# Side-chain replacements in an antibody Fv against a DUF2188 protein

The target was a DUF2188 domain-containing protein from Caulobacterales, possibly a single domain of it.

Target sequence: MDVEKPTAMQIIVAWRDNKWVVLRNTTEVGAYAYRMHAMDMARTLSAEAQADGLECYMLVREQNGRWEEYPCPKP

Starting Fv: VH: EVQLVQSGAEVKKPGSSVKVSCKASGYSITRLVMHWVRQAPGQGLEWIGEILLSNGLTNYNQKFKDRATLTVDKSTSTAYMELSSLRSEDTAVYYCARQEIKWGSYIQFDIWGQGTLVTVSS VL: DIQMTQSPSSVSASVGDRVTITCKASQGSRLDLAWYQQKPGKSPKLLIYAAGNLYSGVPSRFSDSGSGTDFTLTISSLQPEDFATYFCQQSYNGTNTFGGGTKVEIK

Modelled complex:
């Protein structure tokens, strides 16, 4: 059975249920009280993408519910 | 052409559930949020919730959180909205509407499905 | 959650008239505001998003303005195809809320 290799890492930073959740693709990797801590995890994930030679993109759901795209943060 | 095509009208009894589908065609789902909005006869629009199509992350209007379930089948680019414990007040046209996430801009719901009438009657 | 008060609920107007529709939100900003047009039996169509941006294909006779949480849609010269119901939408605190709608009818 062939396993489809991802061509890019999706990083999600989302305000959800009164906390900042961080996902790598479909997997939740952390939940934080403060946006800045969620962004620290996003930097860690970006470093993983870079080390693995993956392109990445980040989608952020702000507290007002607005979705925005950001460049992956530099580690 | 970008399109959202919804499943057909449904007639339901109180206490049952309904599952409405919304098939997205003509674009990649990687940066798409699908919203669900309903409109009771002669009334305004009411937001039910949203789902990020690429990974299934959901956010609900608190009013519907205990009864609504949003899902996505990525292989068919189809979003689903299921509403349980139906009451006559749930009679409405149910719409899916997309929101594309773009760098540097925030565009609300630019493409809407045709709507699905759900009638709840005894 | 937020309250959206849209006024008037209806307006009778003639072709060529200037029509003004108001939304008041308890919270939010013009950057998170959208305006939609809906004709009977049809789904809504996006007109204006995020602080006065016209969606693709929307005529320049449509505009919005606002201060604080008071927002206005203006149709500068009403055309026959503009007879419809108009809704505002505000995103705030993770929830999307629509105004009650304004029906623009032929006089």
């Amino acid at each position: 059975m062939d396993v489809e290799k991802p061509t890019a890492m999706q990083i999600i930073v989302a305000w959800r249920d009164n906390k900042w959740v961080v996902l790598r693709n479909t997997t939740e990797v952390g939940a934080y009280a403060y946006r800045m801590h969620a962004m620290d995890m996003a930097r860690t994930l970006s470093a993983e993408a870079q080390a693995d030679g993956l392109e990445c993109y980040m989608l952020v759901r702000e507290q007002n519910g607005r979705w925005e795209e950001y460049p992956c943060p530099k580690p | 052409e970008v399109q959202l095509v919804q499943s057909g009208a449904e007639v339901k009894k109180p206490g049952s559930s309904v599952k409405v589908s919304c098939k997205a065609s003509g674009y990649s789902i990687t940066r798409l949020v699908m919203h669900w909005v309903r409109q009771a006869p002669g009334q305004g629009l009411e937001w039910i919730g949203e789902i990020l199509l690429s990974n299934g992350l959901t956010n609900y209007n608190q009013k519907f959180k205990d009864r609504a379930t949003l899902t996505v089948d990525k292989s068919t680019s189809t979003a689903y909205m299921e509403l349980s414990s139906l009451r006559s007040e749930d009679t409405a046209v149910y719409y899916c509407a997309r929101q594309e996430i773009k760098w540097g801009s925030y565009i609300q719901f630019d493409i809407w499905g045709q709507g699905t009438l759900v009638t709840v009657s005894s | 959650d937020i309250q959206m008060t849209q006024s008037p609920s209806s307006v009778s107007a003639s072709v060529g008239d200037r029509v003004t529709i108001t939304c008041k939100a308890s919270q939010g900003s013009r950057l998170d505001l959208a305006w939609y047009q809906q004709k009977p039996g049809k789904s809504p169509k996006l007109l204006i998003y995020a602080a006065g941006n016209l969606y693709s294909g929307v005529p320049s006779r449509f505009s919005d303005s606002g201060s604080g949480t008071d927002f206005t849609l203006t149709i500068s010269s009403l055309q026959p195809e503009d007879f419809a119901t108009y809704f505002c939408q505000q995103s705030y605190n993770g929830t999307n809320t629509f105004g009650g709608g304004t029906k623009v009818e032929i006089k």

All structures and effects on binding were computed, and none was tested by experiment. Numbering is sequential along each chain. Antibody residues are marked heavy or light, and all others belong to the target.

The site lay mostly on β-strands. Target Ile12, Leu59 and Trp67 formed a nonpolar patch, covered by heavy Val33, Leu52, Leu57 and Ile101. Around it lay charged target residues, including Arg16, Arg61, Arg66, Glu68 and Glu69. Each trial modified the best design so far, called the parent.

## Valine in place of heavy Arg31

Valine in place of heavy Arg31, in CDR-H1, lowered predicted affinity. The arginine had lain against target Tyr57 and formed a salt bridge with Glu69. Valine, short and uncharged, only grazed Tyr57 and Leu59, so the lost reach and charge probably explained the decline.

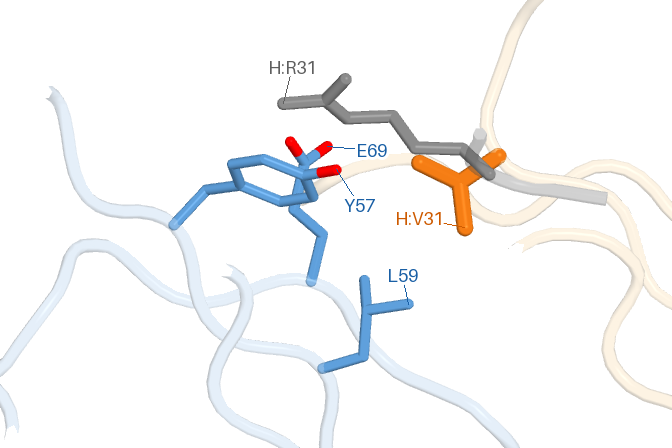
Valine (orange) in place of heavy Arg31 (gray), with target Tyr57, Leu59 and Glu69 (blue). Here and below, any dashes link polar atoms that lie close in one sampled model; some don't hold up in repeat predictions, and the text doesn't count them.

## Glutamine in place of heavy Arg31, tyrosine in place of light Asp32

Glutamine at heavy 31 and tyrosine at light 32, in CDR-L1, were together predicted to be strongly affinity-reducing. Glutamine touched target Leu59 and hydrogen-bonded to Glu69, while tyrosine scarcely met Arg66, the aspartate's former partner. Each replacement removed a salt bridge, but their shares of the loss could not be separated.

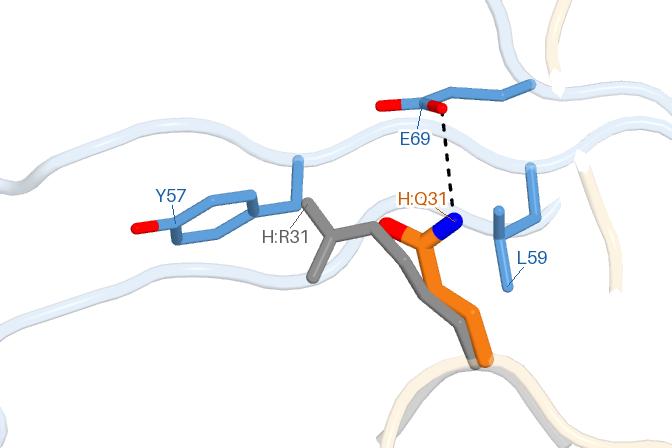
Glutamine in place of heavy Arg31, with target Tyr57, Leu59 and Glu69.

## Tryptophan in place of heavy Tyr106

With tryptophan in place of heavy Tyr106, in CDR-H3, the Fv was expected to bind more avidly. Both rings rested on target Arg66, and the broader indole may have offered the arginine a better surface. Elsewhere, heavy Thr58 gained a hydrogen bond to target Arg16. This variant became the parent.

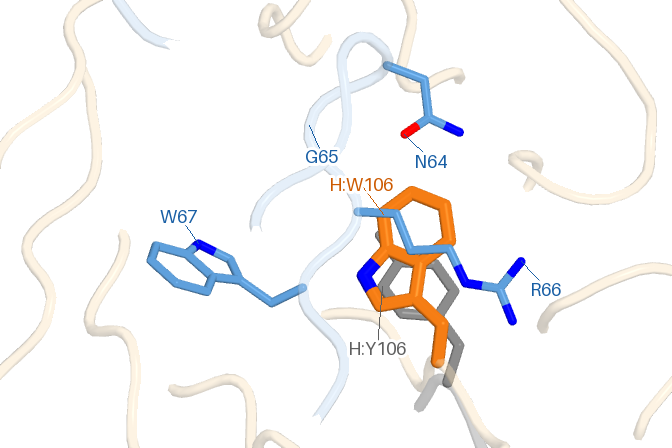
Tryptophan in place of heavy Tyr106, with target Asn64, Gly65, Arg66 and Trp67.

## Leucine in place of light Ser91

Leucine in place of light Ser91, in CDR-L3, raised predicted affinity. Serine had hardly reached target Asn64, whereas leucine lay along Asn64, Gly65 and Arg66, presumably filling unused space. Heavy Trp106 also gained contact with target Glu68, although light Gly94 lost a backbone hydrogen bond to Gln63. The leucine was carried forward.

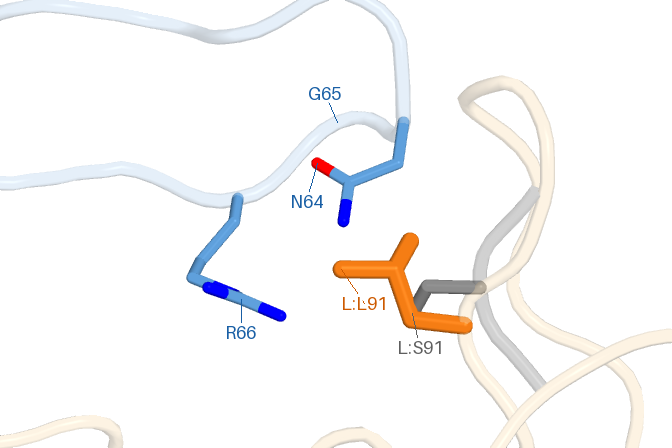
Leucine in place of light Ser91, with target Asn64, Gly65 and Arg66.

## Arginine in place of heavy Trp103

Arginine in place of heavy Trp103, in CDR-H3, was computed to be roughly affinity-neutral. Side-chain contact moved from target Glu69 to Pro71. The neighbouring backbone gained hydrogen bonds to Glu68 and Glu69, perhaps offsetting those lost by heavy Thr58 and Trp106. The parent was retained.

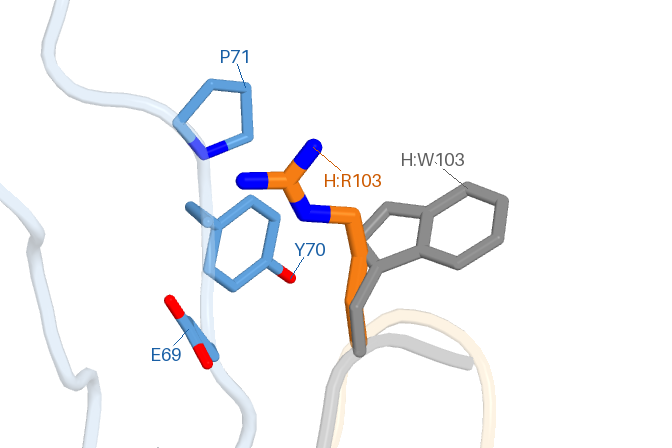
Arginine in place of heavy Trp103, with target Glu69, Tyr70 and Pro71.

## Tyrosine in place of heavy Glu50

With tyrosine in place of heavy Glu50, in CDR-H2, the Fv was expected to bind far less avidly. Glutamate had formed a salt bridge with target Arg61 and a hydrogen bond with Trp67. Tyrosine touched both and hydrogen-bonded to Arg61, but lacked the complementary charge. Its bulk may also have disturbed heavy Thr58 and Asn59, which lost their hydrogen bonds to the target.

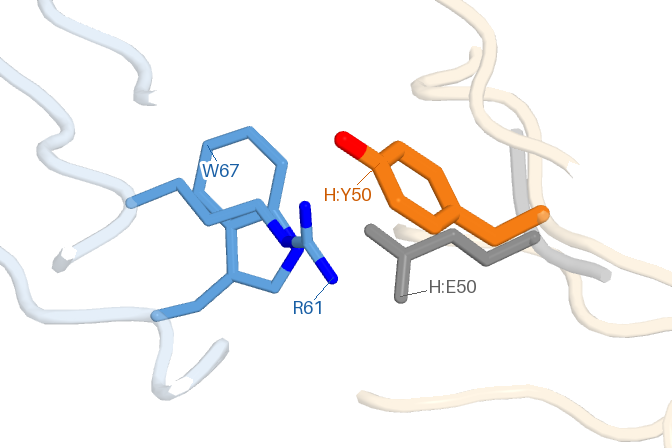
Tyrosine in place of heavy Glu50, with target Arg61 and Trp67.

## Phenylalanine in place of heavy Glu50, glutamine in place of light Asp32

Phenylalanine at heavy 50 together with glutamine at light 32 sharply lowered predicted affinity. The original carboxylates had paired with target Arg61 and Arg66, and their removal was a plausible cause. The variant could not be placed reliably on the target, however, so its contacts remained unknown.

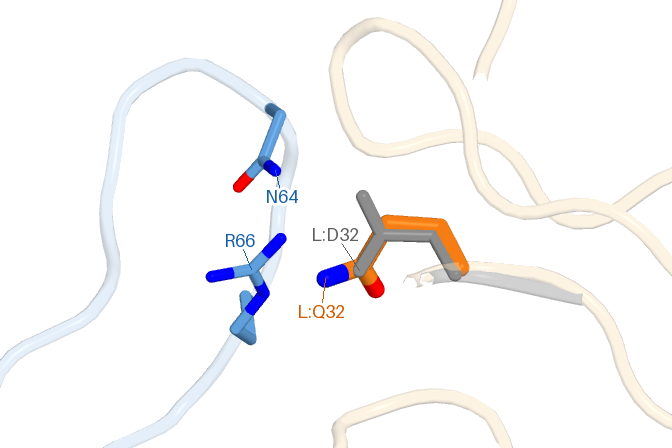
Glutamine in place of light Asp32, superimposed on the parent's pose, with target Asn64 and Arg66.

## Glycine in place of heavy Arg31

Glycine in place of heavy Arg31 was predicted to be strongly affinity-reducing. The salt bridge to target Glu69 and the packing against Tyr57 gave way to a glancing contact with Leu59. Heavy Thr30 also lost its backbone hydrogen bond to target Gln10, suggesting a disturbed loop. New contacts from heavy Trp103 apparently did not compensate.

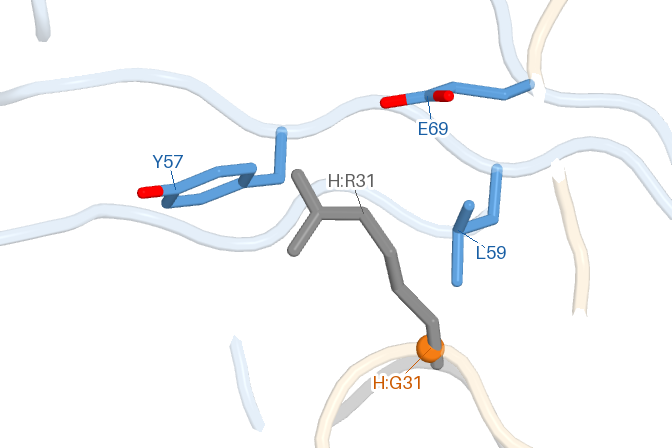
Glycine in place of heavy Arg31, with target Tyr57, Leu59 and Glu69.

## Tyrosine in place of light Gly94

With tyrosine in place of light Gly94, in CDR-L3, the modelled Fv bound much less avidly. Glycine had hydrogen-bonded through its backbone to target Arg61 and Asn64. Tyrosine kept the latter bond and added contacts with Trp15 and the stretch from Arg61 to Gly65. Meanwhile, heavy Leu52 lost contact with target Ile12, and heavy Thr58 its bonds to Arg16. Accommodating the ring may have displaced the heavy chain.

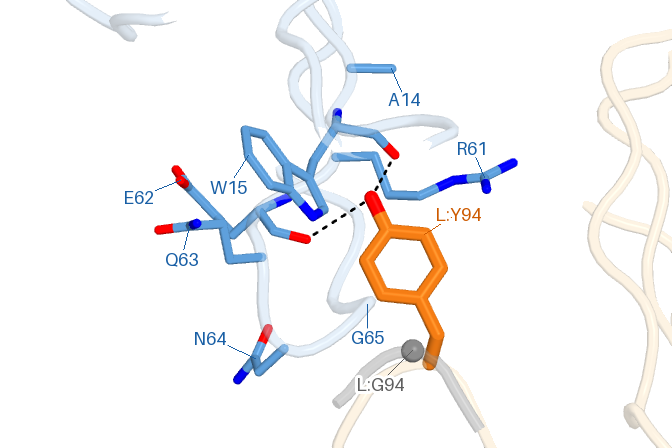
Tyrosine in place of light Gly94, with target Trp15 and Arg61 through Gly65.

## Alanine in place of heavy Asn55, arginine in place of heavy Trp103

Alanine at heavy 55, in CDR-H2, together with arginine at heavy 103 raised predicted affinity. Asparagine had hydrogen-bonded to the backbone of target Asn25 and leaned on Thr26, whereas alanine only brushed these residues, Ile12 and Leu23. Arginine again shifted contact from Glu69 to Pro71.

Arginine alone had been about neutral in the same parent, which pointed to the alanine or to the combination. The contacts did not readily explain the gain. Both replacements were carried forward.

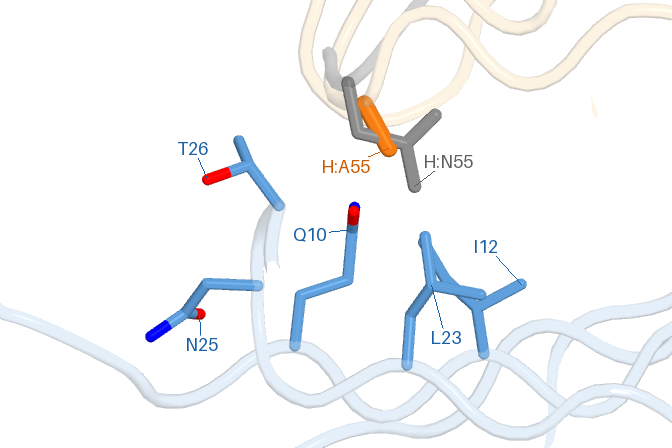
Alanine in place of heavy Asn55, with target Gln10, Ile12, Leu23, Asn25 and Thr26.

## Valine in place of heavy Ile101

Valine in place of heavy Ile101, in CDR-H3, was essentially affinity-neutral in the prediction. Both side chains fitted against target Leu59, Trp67, Glu68 and Glu69, so the smaller β-branched residue seemed sufficient. The parent kept its isoleucine.

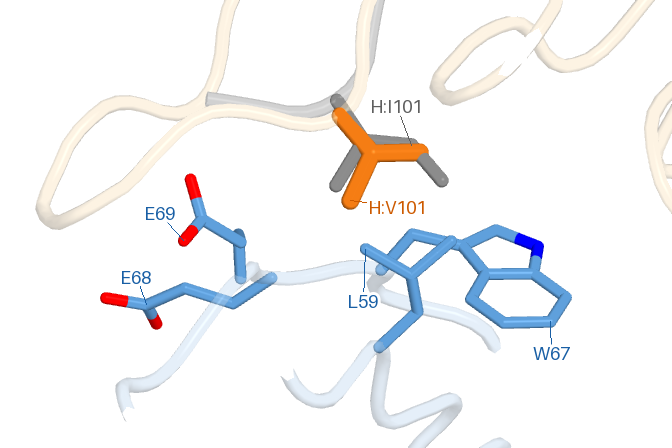
Valine in place of heavy Ile101, with target Leu59, Trp67, Glu68 and Glu69.

## Isoleucine in place of light Leu91, asparagine in place of light Tyr92

With isoleucine at light 91 and asparagine at light 92, the Fv was expected to bind much as before. Isoleucine kept leucine's contact with target Gly65 but not Arg66, and asparagine, like tyrosine, merely skimmed Asn64. Hydrogen bonds regained by heavy Trp106 and light Asp32 may have balanced the lost packing. Neither replacement was kept.

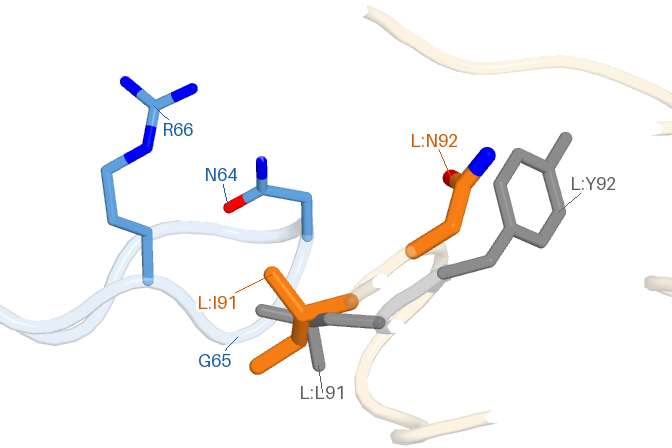
Isoleucine and asparagine in place of light Leu91 and Tyr92, with target Asn64, Gly65 and Arg66.

## Tyrosine in place of heavy Ile101

Tyrosine in place of heavy Ile101 lowered predicted affinity. It retained contact with target Glu69 but gave up Leu59, Trp67 and Glu68. Heavy Arg103 and Trp106 also lost their packing against target Pro71 and Arg66, respectively, suggesting that the ring fitted poorly and shifted the loop.

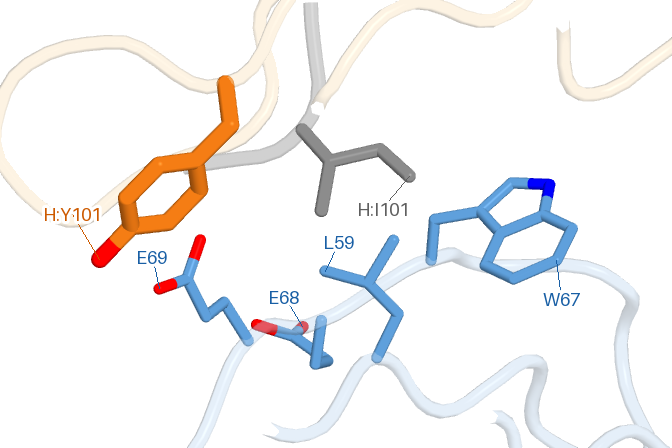
Tyrosine in place of heavy Ile101, with target Leu59, Trp67, Glu68 and Glu69.

## Asparagine in place of heavy Arg103

Asparagine in place of heavy Arg103 was computed to be about affinity-neutral. A hydrogen bond to the backbone of target Glu69 replaced the contact with Pro71. The position appeared to accept quite different chemistries, and the parent stayed unchanged.

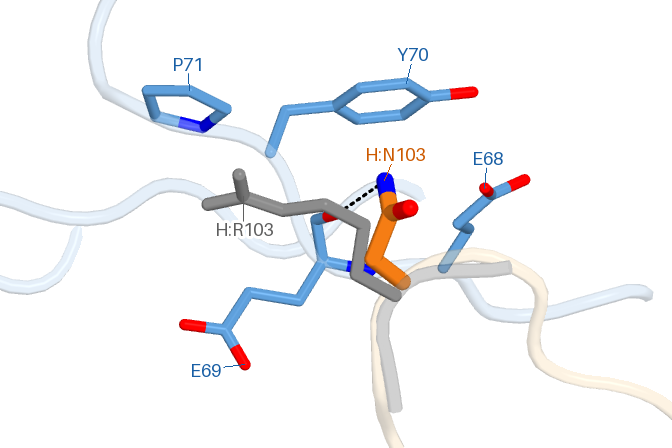
Asparagine in place of heavy Arg103, with target Glu68, Glu69, Tyr70 and Pro71.

## Leucine in place of light Gly94

With leucine in place of light Gly94, the modelled Fv bound about as avidly as the parent. Leucine kept the backbone bond to target Asn64 and settled against Trp15, Arg61 and Gly65. This packing may have been offset by lost hydrogen bonds to Arg61 and the lost salt bridge between heavy Lys65 and target Asp17. Glycine was retained.

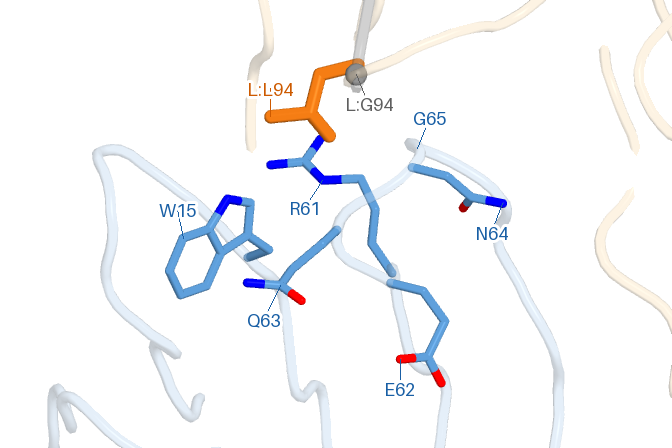
Leucine in place of light Gly94, with target Trp15 and Arg61 through Gly65.

## The resulting design

The best design carried heavy Ala55, Arg103 and Trp106 with light Leu91, and its predicted binding was far better than that of the starting Fv.

Final sequence: VH: EVQLVQSGAEVKKPGSSVKVSCKASGYSITRLVMHWVRQAPGQGLEWIGEILLSAGLTNYNQKFKDRATLTVDKSTSTAYMELSSLRSEDTAVYYCARQEIKRGSWIQFDIWGQGTLVTVSS VL: DIQMTQSPSSVSASVGDRVTITCKASQGSRLDLAWYQQKPGKSPKLLIYAAGNLYSGVPSRFSDSGSGTDFTLTISSLQPEDFATYFCQQLYNGTNTFGGGTKVEIK

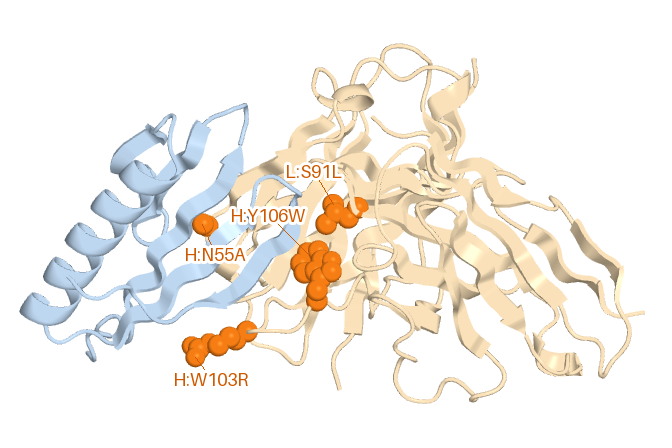
The final complex, with the target pale blue, the Fv pale orange and side chains differing from the start as orange spheres.

## What the target asked of a binder

The predictions favored complementary charges around a closely fitted nonpolar centre. Heavy Arg31 paired with target Glu69, heavy Glu50 with target Arg61, and light Asp32 with target Arg66, although that aspartate was never replaced alone. Over target Leu59 and Trp67, heavy position 101 was best served by isoleucine or valine.

Near target Gly65 and Arg66, the predictions favored tryptophan at heavy 106 and a branched aliphatic residue at light 91. Alanine suited heavy 55, at least alongside heavy Arg103, whose own position was permissive. Light 94 accepted glycine or leucine. The changes to avoid were removal of the complementary charges and tyrosine at heavy 50, heavy 101 or light 94, where the ring came with lost contacts elsewhere in the interface.